The target, a type II toxin-antitoxin system HicA family toxin from Methylobacteriaceae: MRPLPPLEALAHASRLLEAQGFHETARNDRGDSRYLARGEGPERLRLSNHARTPKQRRIHPEVMASLVIRAPKTEAQVAALVAAVLRDYAGGLARRG

The starting design, a 65-residue minibinder: SVSRQELSIPIIAFKIILNVLEKRGEVTPREREIAREYERARRAGDDERVAALVRRMEREVQRSQ

Co-folded model of the target and the binder:
């Protein structure tokens, strides 16, 4: 399979999560950072082409997990990365509940 | 109490991977083996093994690129 460029891989990750009940709550102007939620709680899952800075981590404690895609990825690789970020997200929810 | 969302996340994770692989039209023998073990563990209610098999599938997919 041909790898998707990072921005397209990010869009694919978003589509996979949306099919599972997540919805986008915010994105930056370029669309290369997006925030998703499942349900009505404050917890967020971040998708981005950029790593978070320490400051961003401090000011956004609602982000339970962040998936960063900086290189081309196939659809199957994106699916595996989404699975991993869901595990991180579940861990974040458990610590809060 | 633990929300249903938390209990379903490993199942969602595995379903995402498998759906993409099947849509691609190629599930390798190793991936097929992991999926079989996953179904047995899920039916047995073995949540720890389910989580481990999800991680195993993730690694297998990344390796096979």
């Amino acid at each position: 399979m041909r790898p998707l460029p990072p921005l397209e891989a990010l869009a694919h990750a978003s589509r996979l999560l949306e099919a599972q009940g997540f919805h986008e709550t915010a994105r930056n102007d370029r669309g290369d950072s997006r925030y998703l939620a499942r349900g009505e709680g404050p917890e967020r899952l971040r998708l981005s082409n950029h790593a978070r800075t320490p400051k961003q981590r401090r000011i956004h404690p609602e982000v339970m997990a962040s998936l960063v895609i900086r290189a081309p990825k196939t659809e199957a690789q994106v699916a595996a990365l989404v699975a991993a970020v869901l595990r991180d997200y579940a861990g974040g929810l458990a610590r809060r509940g | 109490s633990v929300s249903r969302q938390e209990l379903s996340i490993p199942i969602i994770a595995f379903k995402i991977i498998l759906n993409v692989l099947e849509k691609r039209g190629e599930v390798t023998p190793r991936e097929r083996e992991i999926a079989r073990e996953y179904e047995r563990a899920r039916r047995a209610g073995d949540d720890e093994r389910v989580a481990a098999l999800v991680r195993r599938m993730e690694r297998e997919v990344q390796r096979s690129q």

The site was an alanine-rich helical stretch of the target from Glu75 to Ala90, along with Leu16 and Gln20 on another helix. The binder lay against it with helices 1 and 3. All structures and binding outcomes described here were computed, not measured. Each step edited the incumbent, meaning the best design so far.

## Step 1: Gln65→Glu

The binder's last residue, Gln65, rested against target Gln77. What Gln65→Glu did, basically, was reduce predicted binding, and it was dropped. The glutamate hydrogen-bonded to target Thr74 and touched Ala76 and Gln77, so the contacts alone did not explain the loss.

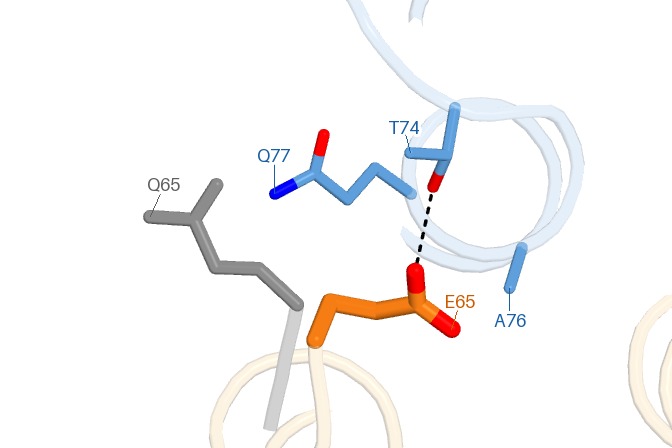
Gln65→Glu, with the old side chain in gray, the new one in orange, and target Thr74, Ala76 and Gln77 in blue. Throughout, dashed lines are the polar contacts of just the one model drawn; the text follows the consensus of the predictions, so the two can differ.

## Step 2: Gln62→Leu

On binder helix 3, Gln62 lay against target Gln77 and Ala80 and hydrogen-bonded to the Gln77 backbone. The verdict on Gln62→Leu was greatly improved predicted binding, and the variant became the incumbent. Leucine gave up the hydrogen bond but kept both neighbors and reached target Leu81. Covering this nonpolar patch was probably worth more than the polar bond.

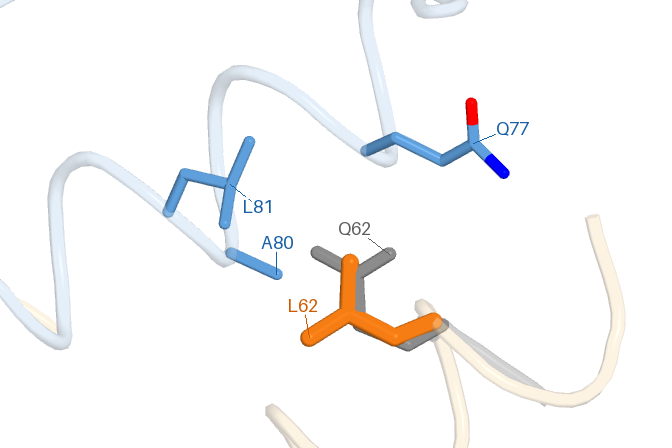
Gln62→Leu with target Gln77, Ala80 and Leu81.

## Step 3: Glu58→Trp and Gln65→Ser

Glu58, on binder helix 3, formed a salt bridge with target Arg87 and lay across Ala80, Ala83 and Ala84. Binder Gln65 now touched target Ala76. If these edits went ahead, the incumbent was predicted to remain the better binder by far, so neither was kept. The variant could not be placed reliably on the target. Trading the salt bridge for a bulky ring was a plausible cause, though the serine may have contributed.

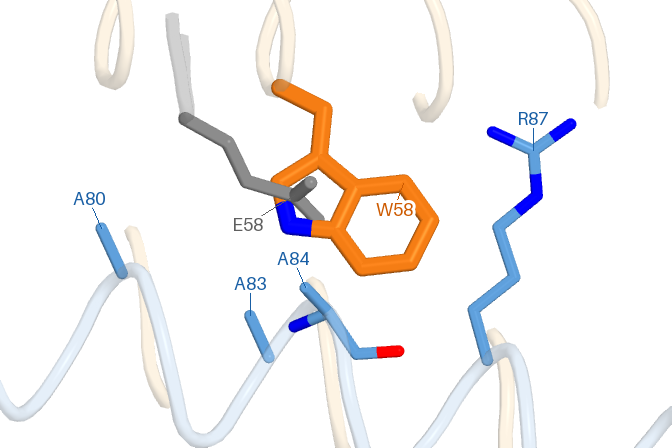
Glu58→Trp with target Ala80, Ala83, Ala84 and Arg87.

## Step 4: Ile17→Lys

Ile17, on binder helix 1, covered target Ala79, Ala80 and Ala83. Ile17→Lys was a large loss for predicted binding and was discarded. No dependable binding arrangement emerged, probably because alanine methyl groups offer nothing to compensate a buried charge.

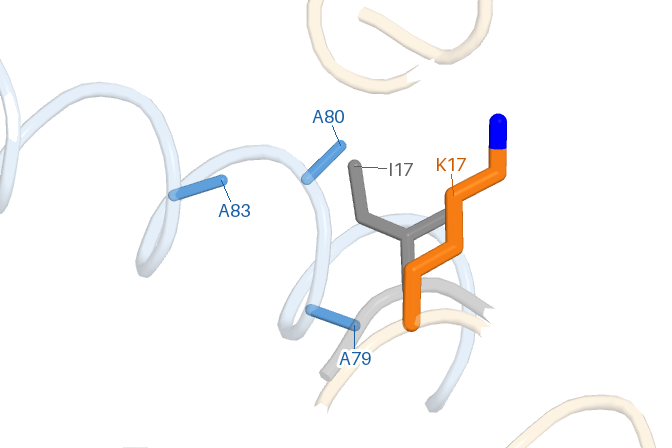
Ile17→Lys with target Ala79, Ala80 and Ala83.

## Step 5: Glu6→Ala and Ala13→Phe

On binder helix 1, Glu6 had no consistent partner in the incumbent, while Ala13 faced target Ala83. Modeling suggested that, upon these edits, the binder lost much of its affinity, and both were dropped. Its position on the target became uncertain. A phenyl ring may not have fitted where two alanines met, but neither edit was tested alone.

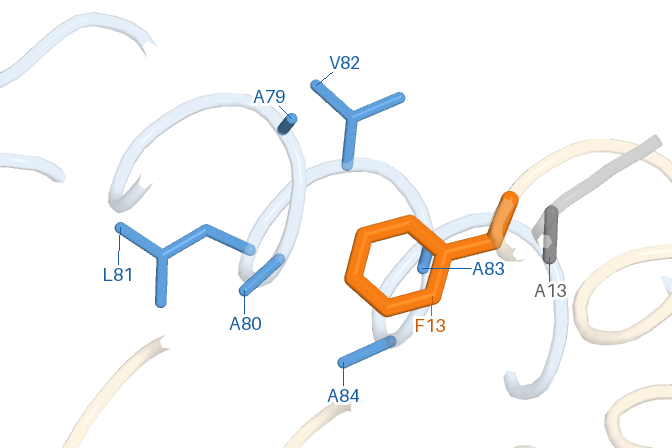
Ala13→Phe, laid onto the earlier design's pose, with target residues Ala79 through Ala84.

## Step 6: Leu21→Gln and Leu62→Glu

Leu21, on binder helix 1, grazed target Ala76, and binder Leu62 covered target Gln77, Ala80 and Leu81. What the pair did was cut predicted binding sharply, so both leucines stayed. No convincing complex formed in the model. Both edits replaced nonpolar side chains with ones that are costly to remove from water, and either could have been responsible.

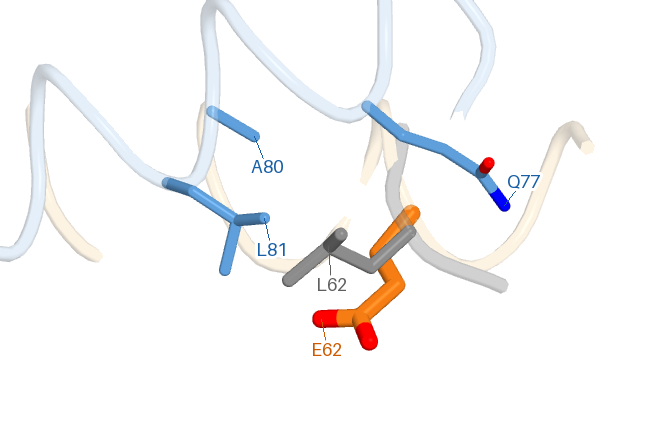
Leu62→Glu with target Gln77, Ala80 and Leu81.

## Step 7: Val20→Met

Val20, on binder helix 1, sat among target Glu75, Ala76 and Ala79. The verdict on Val20→Met was much weaker predicted binding, and valine stayed. Methionine kept only Ala76 and Ala79. Binder Ile9 gained target Tyr89 and binder Ala13 gained target Leu86, but binder Ile17 left target Ala79 and Ala80, and binder Glu58 also left Ala80. The longer side chain may have levered the binder off the center of the site.

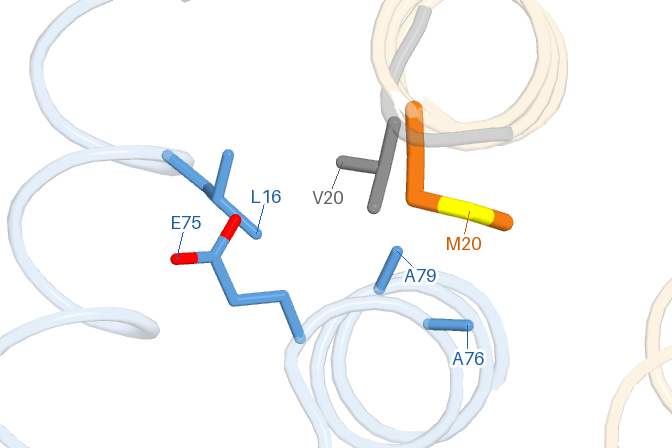
Val20→Met with target Leu16, Glu75, Ala76 and Ala79.

## Step 8: Glu31→Met

Glu31, on binder helix 2, made no lasting contact with the target. With Glu31→Met in place, the incumbent was predicted to be outperformed, and the edit was carried forward alongside Leu62. Methionine made no lasting contact either. Elsewhere, binder Ile9, Ile16 and Val20 gained target Tyr89, Val82 and Leu16, respectively, while binder Val20 and Leu62 lost target Ala76 and Leu81. The effect was presumably indirect, perhaps through the binder's own fold, but the contacts did not settle it.

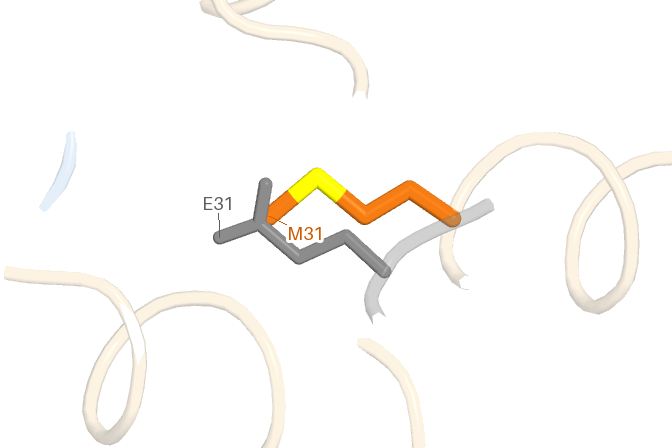
Glu31→Met, with no target residue close enough to be drawn.

## Step 9: Gln5→Tyr

Near the start of binder helix 1, Gln5 brushed target Arg38 and Leu93. Gln5→Tyr was a loss for predicted binding and was not kept. The ring pressed against target Arg38, Tyr89 and Leu93, while binder Ile9 lost target Tyr89. The new packing may have disturbed the existing fit more than it added to it.

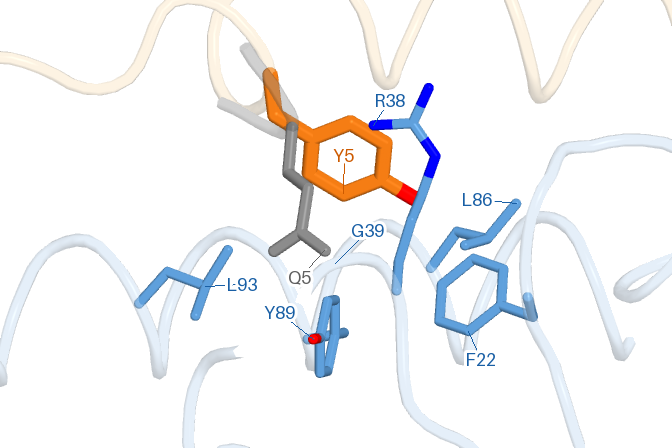
Gln5→Tyr with target residues including Arg38, Tyr89 and Leu93.

## Step 10: Val20→Asn

Binder Val20 now touched target Leu16, Glu75 and Ala79. Modeling suggested that, upon Val20→Asn, the binder lost a great deal of affinity, and the edit was rejected. The variant had no reliable bound position. Asparagine is close to valine in size but polar, so together with the methionine result this suggested a need for a side chain both compact and nonpolar.

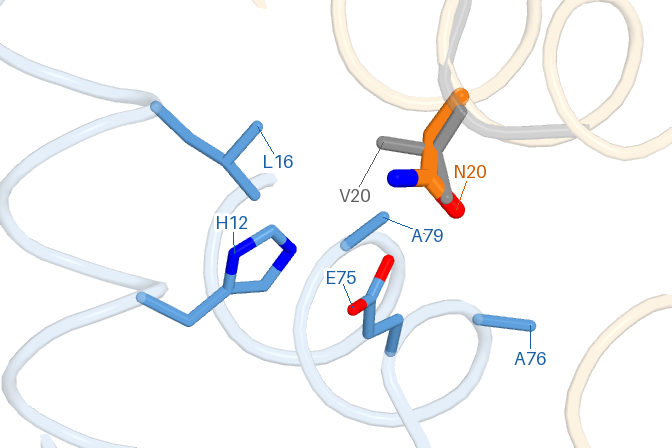
Val20→Asn with target residues including Leu16, Glu75 and Ala79.

## Step 11: Glu6→Trp and Ile16→Tyr

On binder helix 1, Glu6 just reached target Ala94, and Ile16 nestled among target Leu16, Gln20, Ala79 and Val82. What these edits did was lower predicted binding steeply, and the incumbent stood. The model could not settle on a complex. Tyrosine may have been too large for the space between the two target helices, although its effect was not isolated.

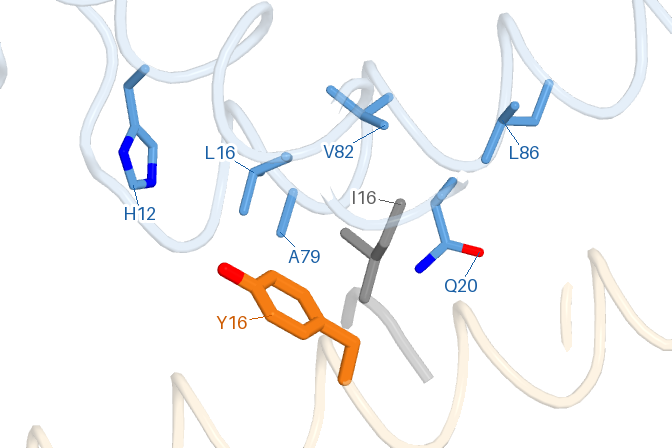
Ile16→Tyr with target residues including Leu16, Gln20, Ala79 and Val82.

## Step 12: Arg24→Glu

Arg24, on binder helix 1, formed a salt bridge with target Glu75 in the incumbent. The verdict on Arg24→Glu was greatly reduced predicted binding, so arginine stayed. The new carboxylate sat close to that of target Glu75, and turning an attraction into a repulsion was the likely cause.

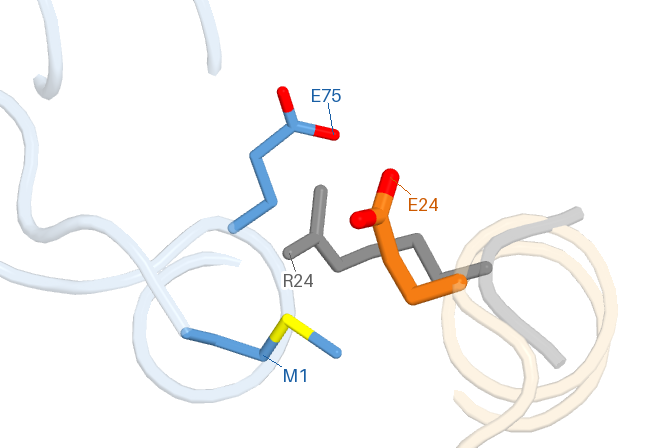
Arg24→Glu with target Met1 and Glu75.

## Step 13: Gln5→Glu

Binder Gln5 still made only glancing contact with target Arg38 and Leu93. If Gln5→Glu went ahead, the incumbent was expected to be roughly matched as a binder, and the edit was not adopted. Glutamate found no regular partner, and binder Ile16 and Glu26 lost target Val82 and Met1, respectively. Those contacts, like the glutamine's own, apparently mattered little.

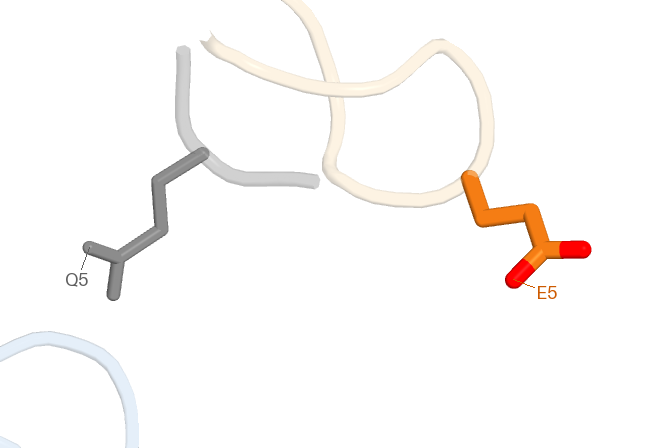
Gln5→Glu, with the old binder laid onto the new pose and no target residue close enough to be drawn.

## Step 14: Lys15→Ile

Lys15, on binder helix 1, skimmed target Gln20. Lys15→Ile was about binding-neutral in the prediction, and lysine stayed. Isoleucine made the same faint contact, probably too far out on the rim for a nonpolar side chain to bury much surface.

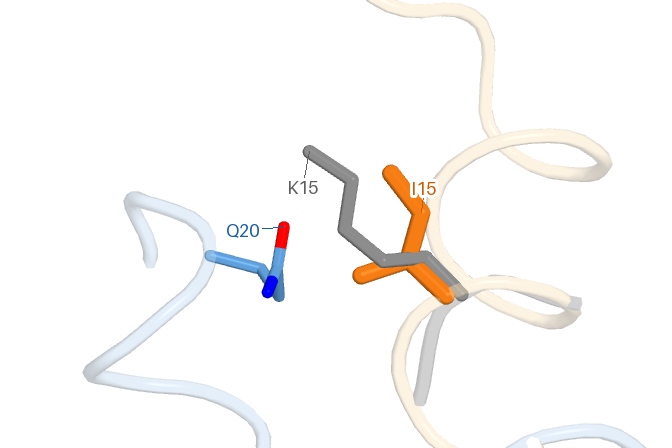
Lys15→Ile with target Gln20.

## Step 15: Val54→Ala and Glu58→Gly

On binder helix 3, Val54 grazed target Arg87, while Glu58 paired with that arginine and touched target Ala83 and Ala84. Modeling suggested that, upon these edits, the binder's affinity fell heavily, and neither was kept. No trustworthy complex was obtained. Glycine cannot form the salt bridge and tends to destabilize helices, which could explain the result, though trimming the valine may also have cost something.

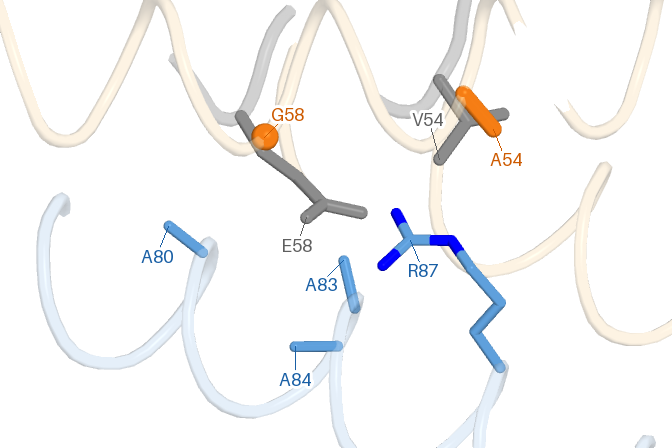
Glu58→Gly and Val54→Ala with target Ala80, Ala83, Ala84 and Arg87.

## Step 16: Gln5→Asn and Glu58→Tyr

Binder Gln5 lightly touched target Arg38 and Leu93, and binder Glu58 reached across target Ala83 and Ala84 to Arg87. What this pair did was weaken predicted binding greatly, and it was dropped. Asparagine hydrogen-bonded to target Arg38, and tyrosine covered target Ala80, Ala83 and Ala84. However, the salt bridge was gone, binder Arg55 sat near the like charge of target Arg87, and binder Ile17 lost target Ala79 and Ala80. This again pointed to a need for Glu58, without isolating it.

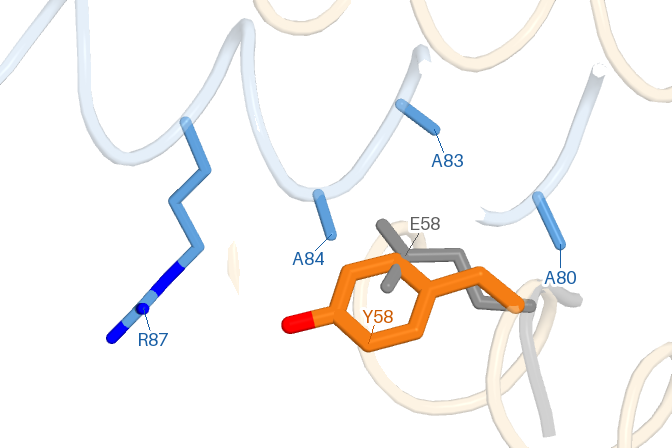
Glu58→Tyr with target Ala80, Ala83, Ala84 and Arg87.

## Step 17: Gln5→Met

Binder Gln5, at the fringe of target Arg38 and Leu93, was edited alone here. The verdict on Gln5→Met was reduced predicted binding, and glutamine stayed. Methionine leaned on target Phe22 and Arg38, while binder Ile9 and Ile16 lost target Tyr89 and Val82, respectively. As with tyrosine, a more hydrophobic side chain may have drawn this end of the helix into a poorer fit.

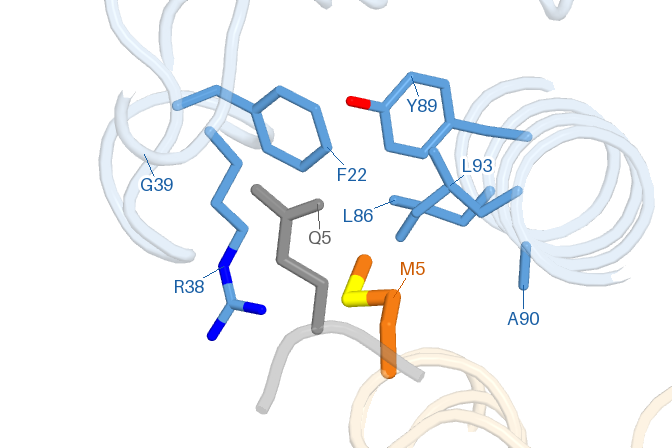
Gln5→Met with target residues including Phe22, Arg38 and Tyr89.

## Step 18: Glu6→Trp and Ile9→Tyr

On binder helix 1, Glu6 brushed target Ala94, and Ile9 lay against target Leu86, Tyr89 and Ala90. If both edits went ahead, the incumbent was predicted to be about equaled as a binder, so it stayed. Tryptophan settled on target Ala90 and Leu93, and tyrosine kept the isoleucine's partners. This end of the site seemed to tolerate rings without rewarding them, which made Ile16→Tyr the likelier culprit in step 11.

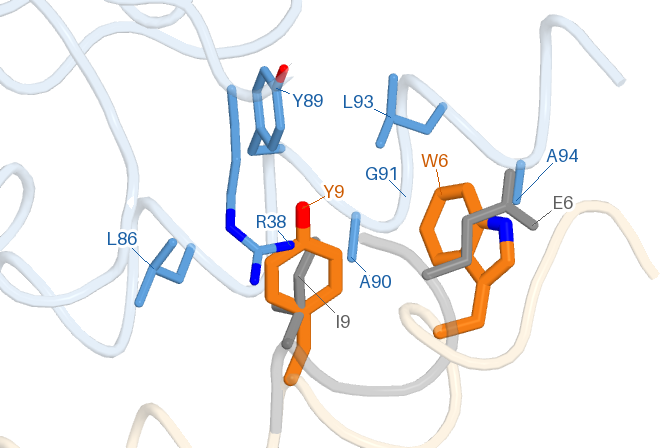
Ile9→Tyr and Glu6→Trp with target residues including Leu86, Tyr89, Ala90 and Leu93.

## Step 19: Ile9→Thr and Pro10→Asn

Binder Ile9 touched target Leu86, Tyr89 and Ala90, while its helix 1 neighbor Pro10 had no consistent target contact. The pair was a gain for predicted binding, and both edits were kept. Threonine retained target Leu86 and Ala90, and asparagine just reached target Arg87. Binder Val20 and Leu62 regained target Ala76 and Leu81, binder Ile16 and Val20 lost target Val82 and Leu16, and binder Arg55 came near the like charge of target Arg87. Removing a proline may have made the helix more regular, but neither edit could be credited alone.

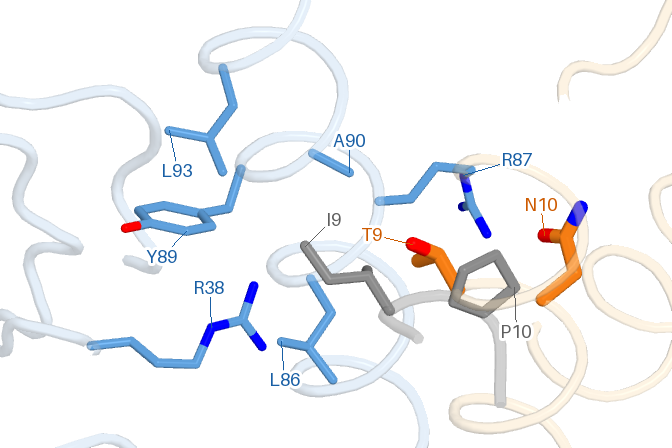
Ile9→Thr and Pro10→Asn with target residues including Leu86, Arg87, Tyr89 and Ala90.

## The best design and what the predictions favored

The design from step 19 was the best overall and was predicted to bind far better than the start, with a confidently modeled interface. It carried Ile9→Thr, Pro10→Asn, Glu31→Met and Gln62→Leu.

Its sequence: SVSRQELSTNIIAFKIILNVLEKRGEVTPRMREIAREYERARRAGDDERVAALVRRMEREVLRSQ

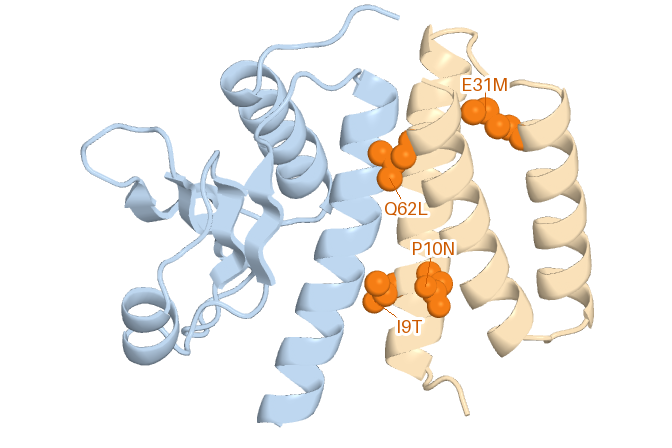
The final complex, with the target in pale blue, the binder in pale orange and the side chains that differ from the start as orange spheres.

The predictions favored closely fitting aliphatic side chains over the target's Ala76, Ala79, Ala80 and Ala83. The binder supplied these with Ala13, Ile16, Ile17, a compact Val20, Leu21 and Val61, and its Leu62 extended the patch toward target Leu81. Complementary charges flanked this core: binder Arg24 against target Glu75, and binder Glu58 against target Arg87, the latter tested only in paired edits. Outside the core, the predictions favored binder Met31 and the combination of Thr9 with Asn10, possibly for their effect on the binder's shape.

The changes to avoid, by the same predictions, were charged or polar groups in the nonpolar core, a longer side chain at binder position 20, a negative charge at 24 or 65, and large hydrophobic residues at 5. Paired edits also argued against aromatic rings at 13 or 16 and against giving up the glutamate at 58.